# Editing a nanobody against an Actinomycetota glutaredoxin family protein

The starting design was a 126-residue nanobody directed at a glutaredoxin family protein from Actinomycetota. All structures and outcomes were computed, and none was checked by experiment.

Target: MGDGAAPRDADARRRLRPRRAAGRGGDRHAGHLPVAEVVLYHAEGCHLCERARGVVAGLRGELGFELREVDITGDPALEAEYRQWLPVVEIDGRRRFTYYVQPDAFRRAVAQAGR

Starting nanobody: EVQLVESGGGLVQAGDSLRLSCTASGRTSDIIVTAWFRQAPGKEREFVSVILLSDGLSDYADSVRGRFSISADSAKNTVYLQMNSLKPEDTAVYYCAVILEPPGGSSYDPSFFAHWGQGTQVTVSS

Predicted structure:
């Protein structure tokens, strides 16, 4: 049992994907610029998810990242992992945002990942 | 740094109402999200409700939707959870937690896990 100081589920970011899968094979100009992979986890009827999608999609043109949207509705493993935190944004396999995507923080997170 | 204090818990009967308060102090101008979680004995913590402080957009776990209502009073740095039609299964320690601007900074990830209150006990007897 956790105490009230911090939720243990917040450590889900420790399940970050190895970087071998992220972005390294998709560069077509000069062959040298990494492209951040952004994954938005969402569900049907999630109003905060709609807000977050607007922010992320609105920044895609400016930042040049790859975007995947994953609907967790009805998938037991994804529901167990993400439902309580929706929306969840991962960047290169690292959980970086939950509930709200702060635009300036998102810009910084994408810029850091592209390195 | 931010400190959070929950209050308003207690022992009530099924069907009763309670209002919980989460009052923030310290560096409160950066708070952008407040959420309530609860943890019953022997169970994992579960999400209850969340509010975006910028415009009040909110959401709820299905188990409480329609019975609980979240609201904010920015002048008092306080977020409320109004709990109506309480059931024995609502018995838990209730915690509030916050996300800070700029804790969503790209180089620092504890913003998802920023600050939590000490919890307030809600017990609903049949």

Numbering is sequential along each chain, not by an antibody scheme, and all edits are in the binder.

The binder's CDR2 lay against the target helix carrying H47, L48 and R51, with binder D55 forming a salt bridge to R51. CDR1 rested on the target loop bearing Y99, Y100 and Q102, while CDR3 met the target strand around R96. Framework residues F37 and F47 covered target W85, Q84 and Y99.

## 1. L52F, G105D, F113L

This mutant ranked far worse than the starting design and had no reliable pose. In the binder, L52 had packed against target L48 and Y100, G105 had made a backbone hydrogen bond to target R96, and F113 had grazed target R13. Added bulk at 52 or lost glycine flexibility could be responsible.

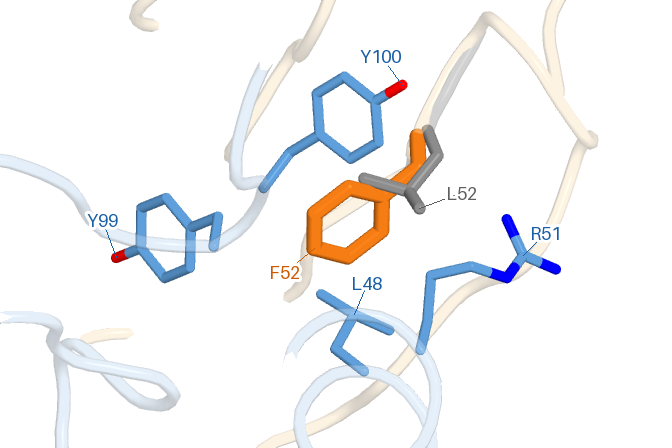
L52F, overlaid on the earlier pose near target L48 and Y100, with the old side chain gray, the new one orange and target residues blue. Throughout, dashed lines are the polar contacts of just the one model drawn; the text follows the consensus of the predictions, so the two can differ.

## 2. D55Y, G105A, F113W

These edits also ranked far worse, leaving the binder's placement uncertain. Tyrosine cannot reproduce the salt bridge from binder D55 to target R51. The two CDR3 edits added bulk as well, so the cause was not isolated.

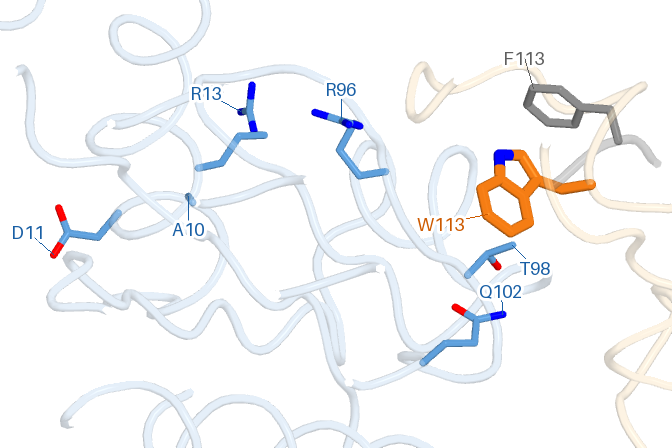
F113W with target R13, R96 and T98.

## 3. S54E, S58A, S111V

The mutant ranked better and became the running best. Neither binder S54 nor S111 had held a steady contact. In a shifted pose, E54 formed a salt bridge with target R51 and both packed against and hydrogen-bonded to target Y100. Binder V111 packed on target R96 and F97 and paired backbones with R96, plausibly helped by valine's preference for strands. Binder A58 remained marginal, and F112 lost its packing on the target strand.

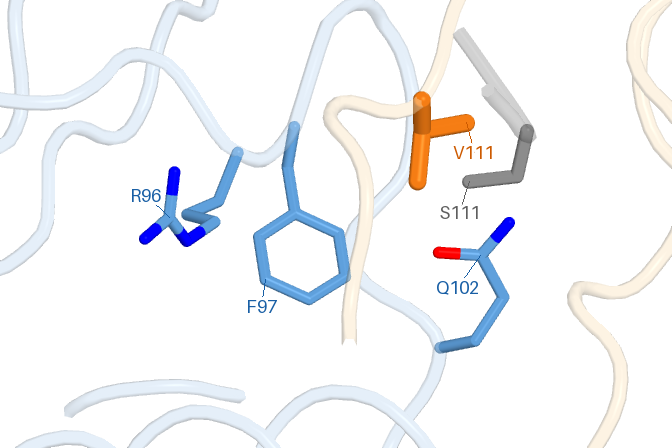
S111V with target R96, F97 and Q102.

## 4. I32D, D55N

The pair ranked far worse than the running best. Binder D32 kept isoleucine's contacts with target Y100 and Q102 and added a hydrogen bond to Q102. Neutral N55, however, only brushed target R51, which binder L57 also released as the pose moved. Losing the salt bridge, or placing a charge against an aromatic ring, may have outweighed the new bond.

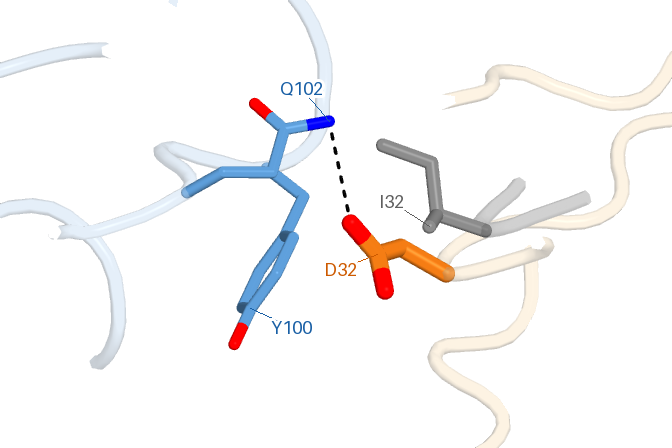
I32D with target Y100 and Q102.

## 5. I32V, L52V, L57T

This combination ranked worse. Binder V32 and V52 retained their predecessors' partners, and V52 added target R51. Binder T57 kept target H47 and L48 but lost R51. Elsewhere, binder V33 gained packing on target Y100 as E54 lost it, and binder D55 gained packing on R51. The smaller side chains may have filled the interface less snugly.

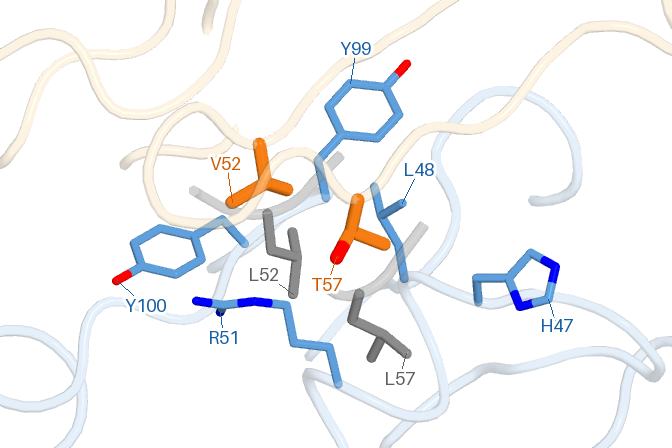
L52V and L57T with target H47, L48, R51 and Y100.

## 6. V50Q, F112M

The result ranked far worse, and no dependable pose emerged. Binder V50 in CDR2 had packed on target L48 and Y99, whereas F112 no longer had a steady partner. A longer, polar side chain in that nonpolar contact was the likelier cause.

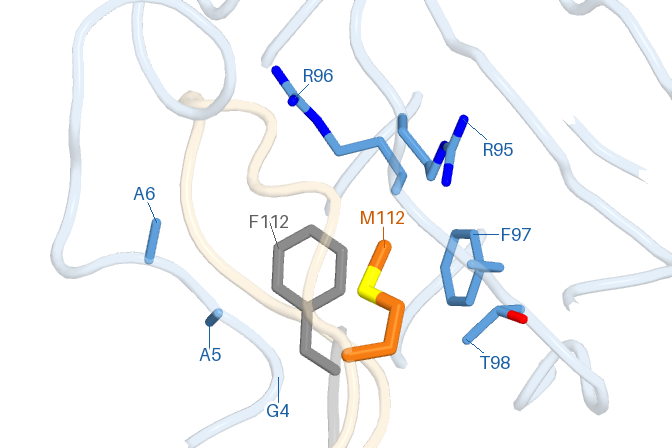
F112M, overlaid on the earlier pose near target R95, R96, F97 and T98.

## 7. L52F, L100F

These substitutions ranked far worse and could not be placed with confidence. Binder L100 in CDR3 had only skimmed target Q102. Suspicion fell again on binder 52, where a rigid ring may not fit against target L48 and Y100.

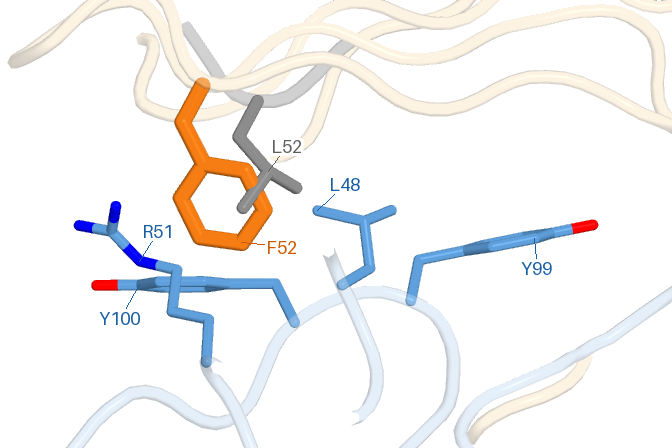
L52F with target L48, R51, Y99 and Y100.

## 8. V50F, Y108L, F112L

This mutant ranked far worse, with its pose unresolved. Binder Y108 had packed on target A109, and F112 had lacked steady contact. Like glutamine, phenylalanine enlarged binder 50, suggesting limited room beside target L48 and Y99.

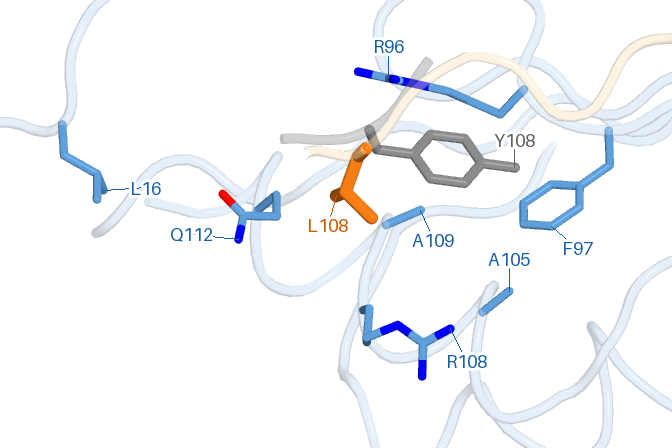
Y108L with target R96, F97, A105 and A109.

## 9. E54D, L100N, Y108R

The three edits ranked far worse. Binder D54 kept the salt bridge to target R51 and the hydrogen bond to Y100 but, being shorter, lost its packing on Y100. Binder N100 had no steady partner, and binder R108 gave up target A109 to graze R94 and R96, potentially repelling them. In the shifted pose, binder V50 left target L48 and binder L57 left target R51.

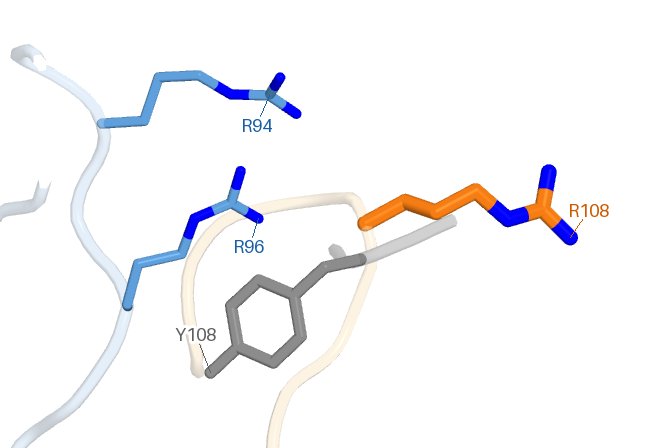
Y108R near target R94 and R96, with the old binder overlaid on the new pose.

## 10. S106Y, F113I

This pair ranked better and was carried forward. Binder Y106 packed on target R108, which serine had not steadily contacted; aromatic rings often lie well against arginine. Binder I113 gave up the packing that F113 had by then made on target W85 and Y99. The pose shifted, and binder D59 gained a hydrogen bond to the backbone of target H47, another possible source of the improvement.

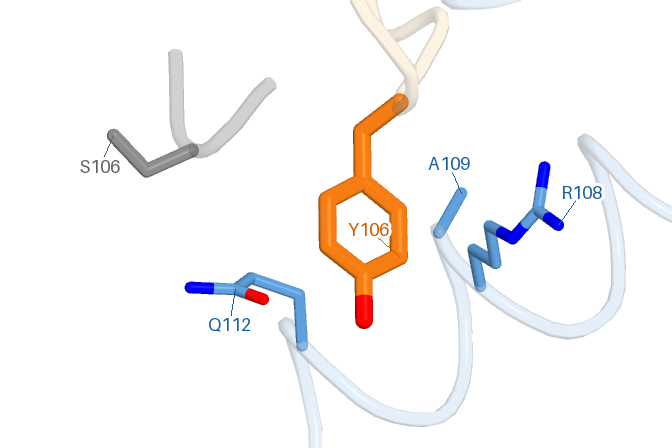
S106Y near target R108, A109 and Q112, with the old binder overlaid on the new pose.

## 11. P110D, F112Y

The mutant ranked better and replaced the running best. Binder D110 lost proline's packing on target F97, and neither new side chain had a steady partner. As the pose moved, binder I113 came to rest on target W85. The benefit may have been indirect, through the shape of CDR3, since the edited residues' contacts did not explain it.

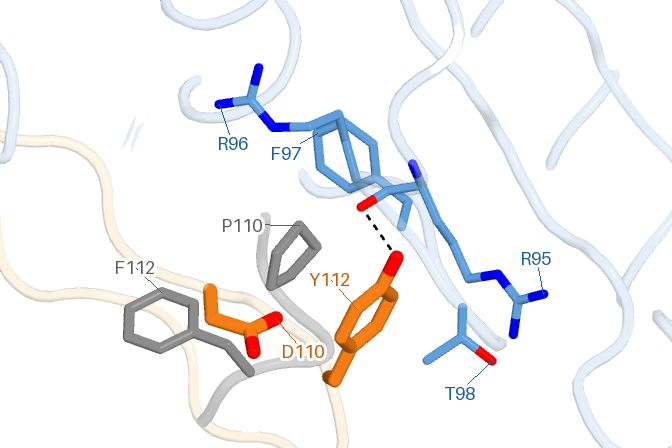
F112Y and P110D near target R95, R96, F97 and T98, with the old binder overlaid on the new pose.

## 12. L57H, E101D

Together these ranked worse. Binder H57 packed on and hydrogen-bonded to target R51 but abandoned leucine's contacts with H47 and L48. Binder 101 stayed peripheral, near target Q102. The shifted pose also broke the salt bridge from binder E54 to R51, along with binder V50's packing on L48 and D59's on target C46. The new bond apparently did not compensate.

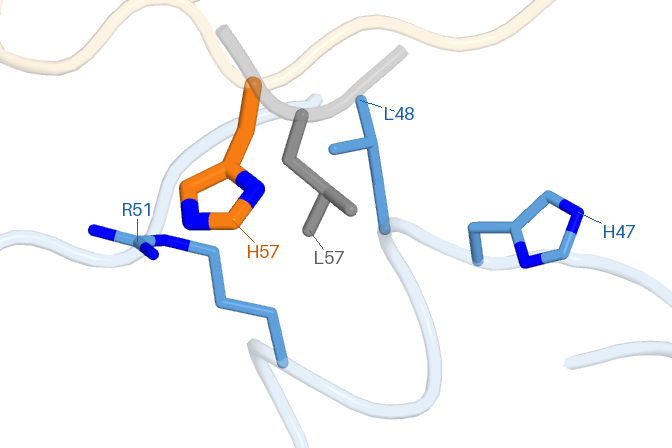
L57H with target H47, L48 and R51.

## 13. L52F, V111L

This mutant ranked far worse and yielded no trustworthy pose. Besides repeating the ring at binder 52, it lengthened binder V111, which had packed on target R96 and F97. Leucine may suit that strand less well, but L52F obscured its effect.

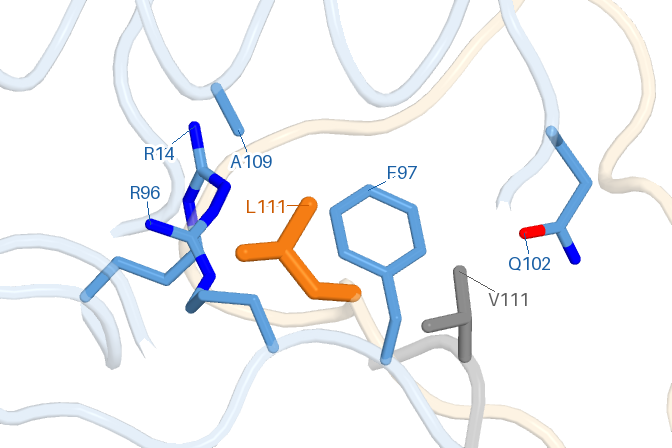
V111L, overlaid on the earlier pose near target R96 and F97.

## 14. D55Y, D59Y

The two tyrosines ranked far worse, with no credible placement. One removed binder D55's salt bridge to target R51. The other replaced binder D59, which had packed on target C46, H47 and L48 and hydrogen-bonded to the H47 and L48 backbone. Aspartate suits the exposed amides at the start of a helix, a role tyrosine probably could not fill.

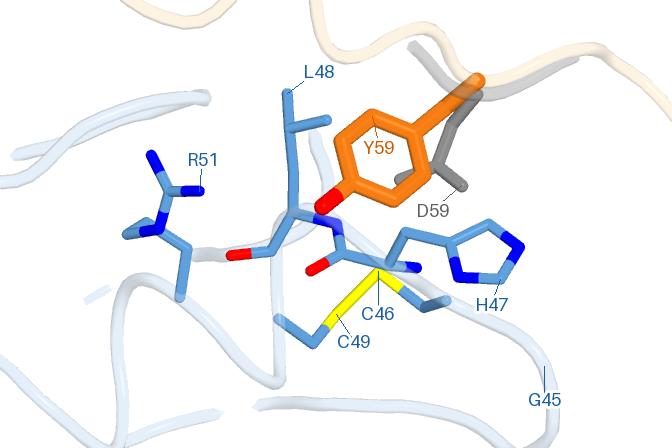
D59Y, overlaid on the earlier pose near target C46, H47 and L48.

## 15. V33K, D59F

These edits ranked far worse, and the pose was again uncertain. Lysine put a long, charged chain where binder V33 had packed on target Y99. Phenylalanine could not supply binder D59's side-chain hydrogen bonding. Either change could account for the result.

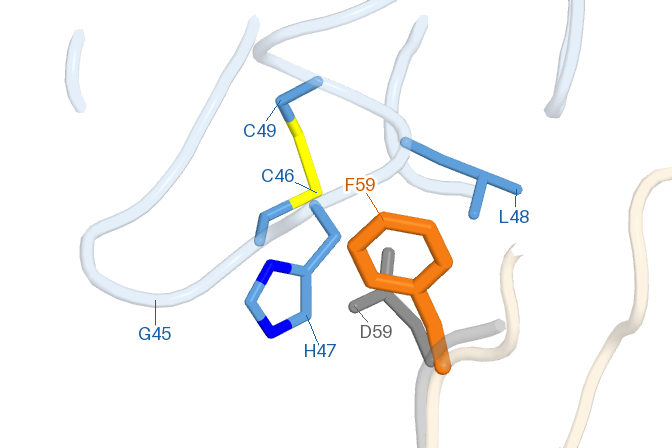
D59F, overlaid on the earlier pose near target C46, H47 and L48.

## 16. S107A, Y112A, I113L

This mutant ranked about the same and was not adopted. Binder 107 remained without steady contact, A112 picked up target L16, and L113 added target Y99 to W85. In the altered pose, binder D59 lost its packing on target C46 and H47 and its hydrogen bond to H47. Gains and losses may have cancelled.

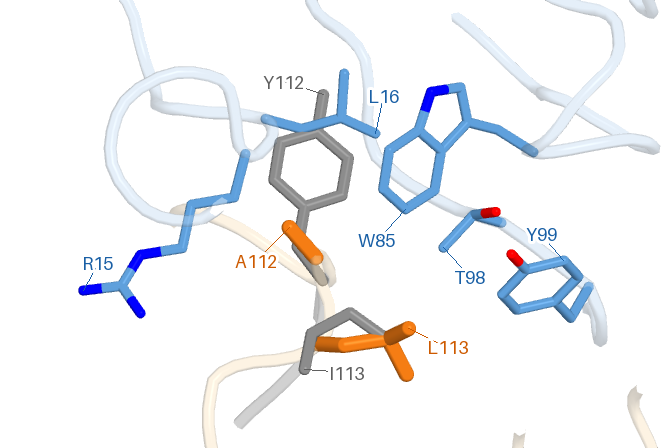
I113L and Y112A near target L16, W85 and Y99, with the old binder overlaid on the new pose.

## 17. V33L, L57I

Although conservative, this pair ranked far worse. Binder L33 still packed on target Y99, but I57 kept only target H47, losing L48 and R51. Binder V50 and I99 lost target Y99 and T98, respectively, while binder F37 gained Y99 and L52 gained R51. Side-chain shape, beyond hydrophobicity alone, appeared to matter.

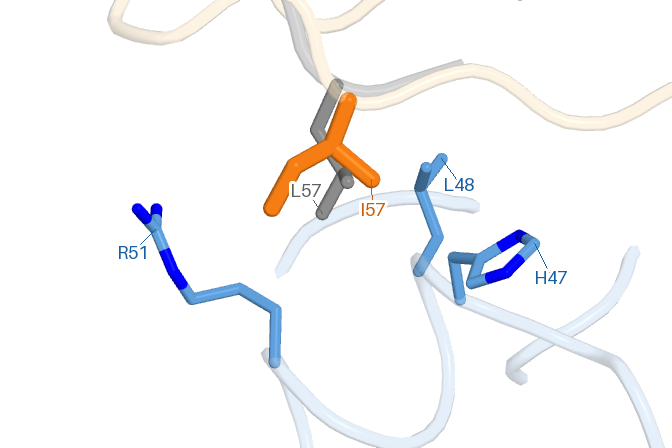
L57I with target H47, L48 and R51.

## 18. L52F, L57F

The double phenylalanine mutant ranked far worse and lacked a convincing pose. The binder's leucines had together covered target H47, L48, R51 and Y100, and larger rings probably crowded that surface. Every mutant containing L52F fared this way, although it was never tested alone.

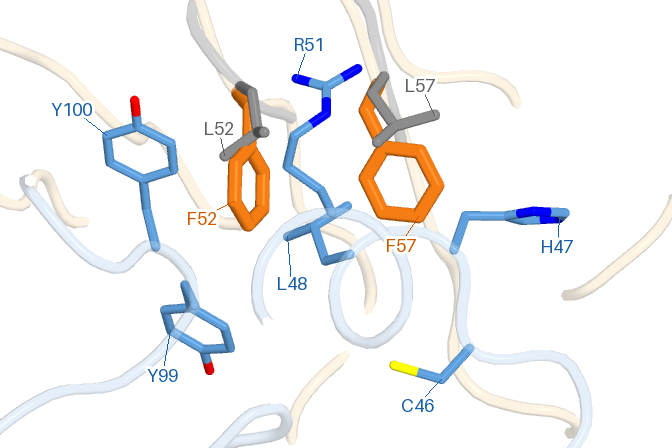
L52F and L57F, overlaid on the earlier pose near target H47, L48, R51 and Y100.

## The final design and what the target favors

The best design overall was mutant 11, carrying S54E, S58A, S106Y, P110D, S111V, F112Y and F113I. It ranked far better than the start, and its interface was predicted with confidence.

Final nanobody: EVQLVESGGGLVQAGDSLRLSCTASGRTSDIIVTAWFRQAPGKEREFVSVILLEDGLADYADSVRGRFSISADSAKNTVYLQMNSLKPEDTAVYYCAVILEPPGGYSYDDVYIAHWGQGTQVTVSS

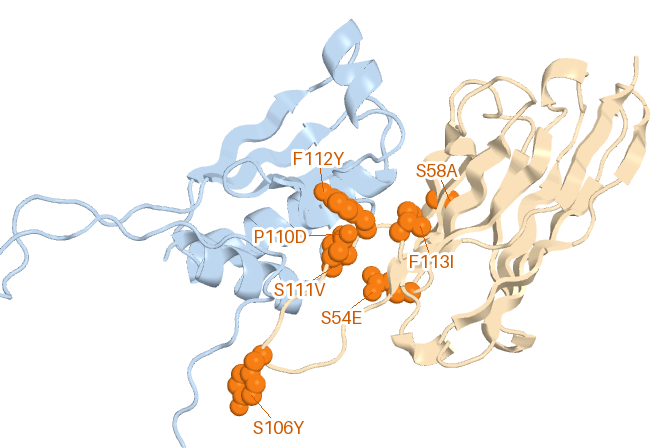
The final complex, with the target pale blue, the binder pale orange and side chains that differ from the start as orange spheres.

Because edits came in groups, preferences at single positions remain inferences. The predictions favored acidic binder residues along the target helix: E54 and D55 paired with R51, and D59 bonded to the backbone of H47 and L48. They also favored closely fitted aliphatic side chains at binder I32, V33, V50, L52 and L57, covering target L48, Y99, Y100 and their neighbors. Framework F37 and F47, never edited, met target W85, Q84 and Y99.

CDR3 offered more latitude. The favored arrangement put binder V111 on target R96 and F97, binder Y108 on R96, and an aliphatic residue at binder 113 on target W85. Binder Y106's packing on target R108 was not among the final contacts.

The predictions weighed against enlarging binder 50 or 52, replacing L57 even with isoleucine, putting charges at 32 or 33, shortening E54, and removing the acids at 55 or 59.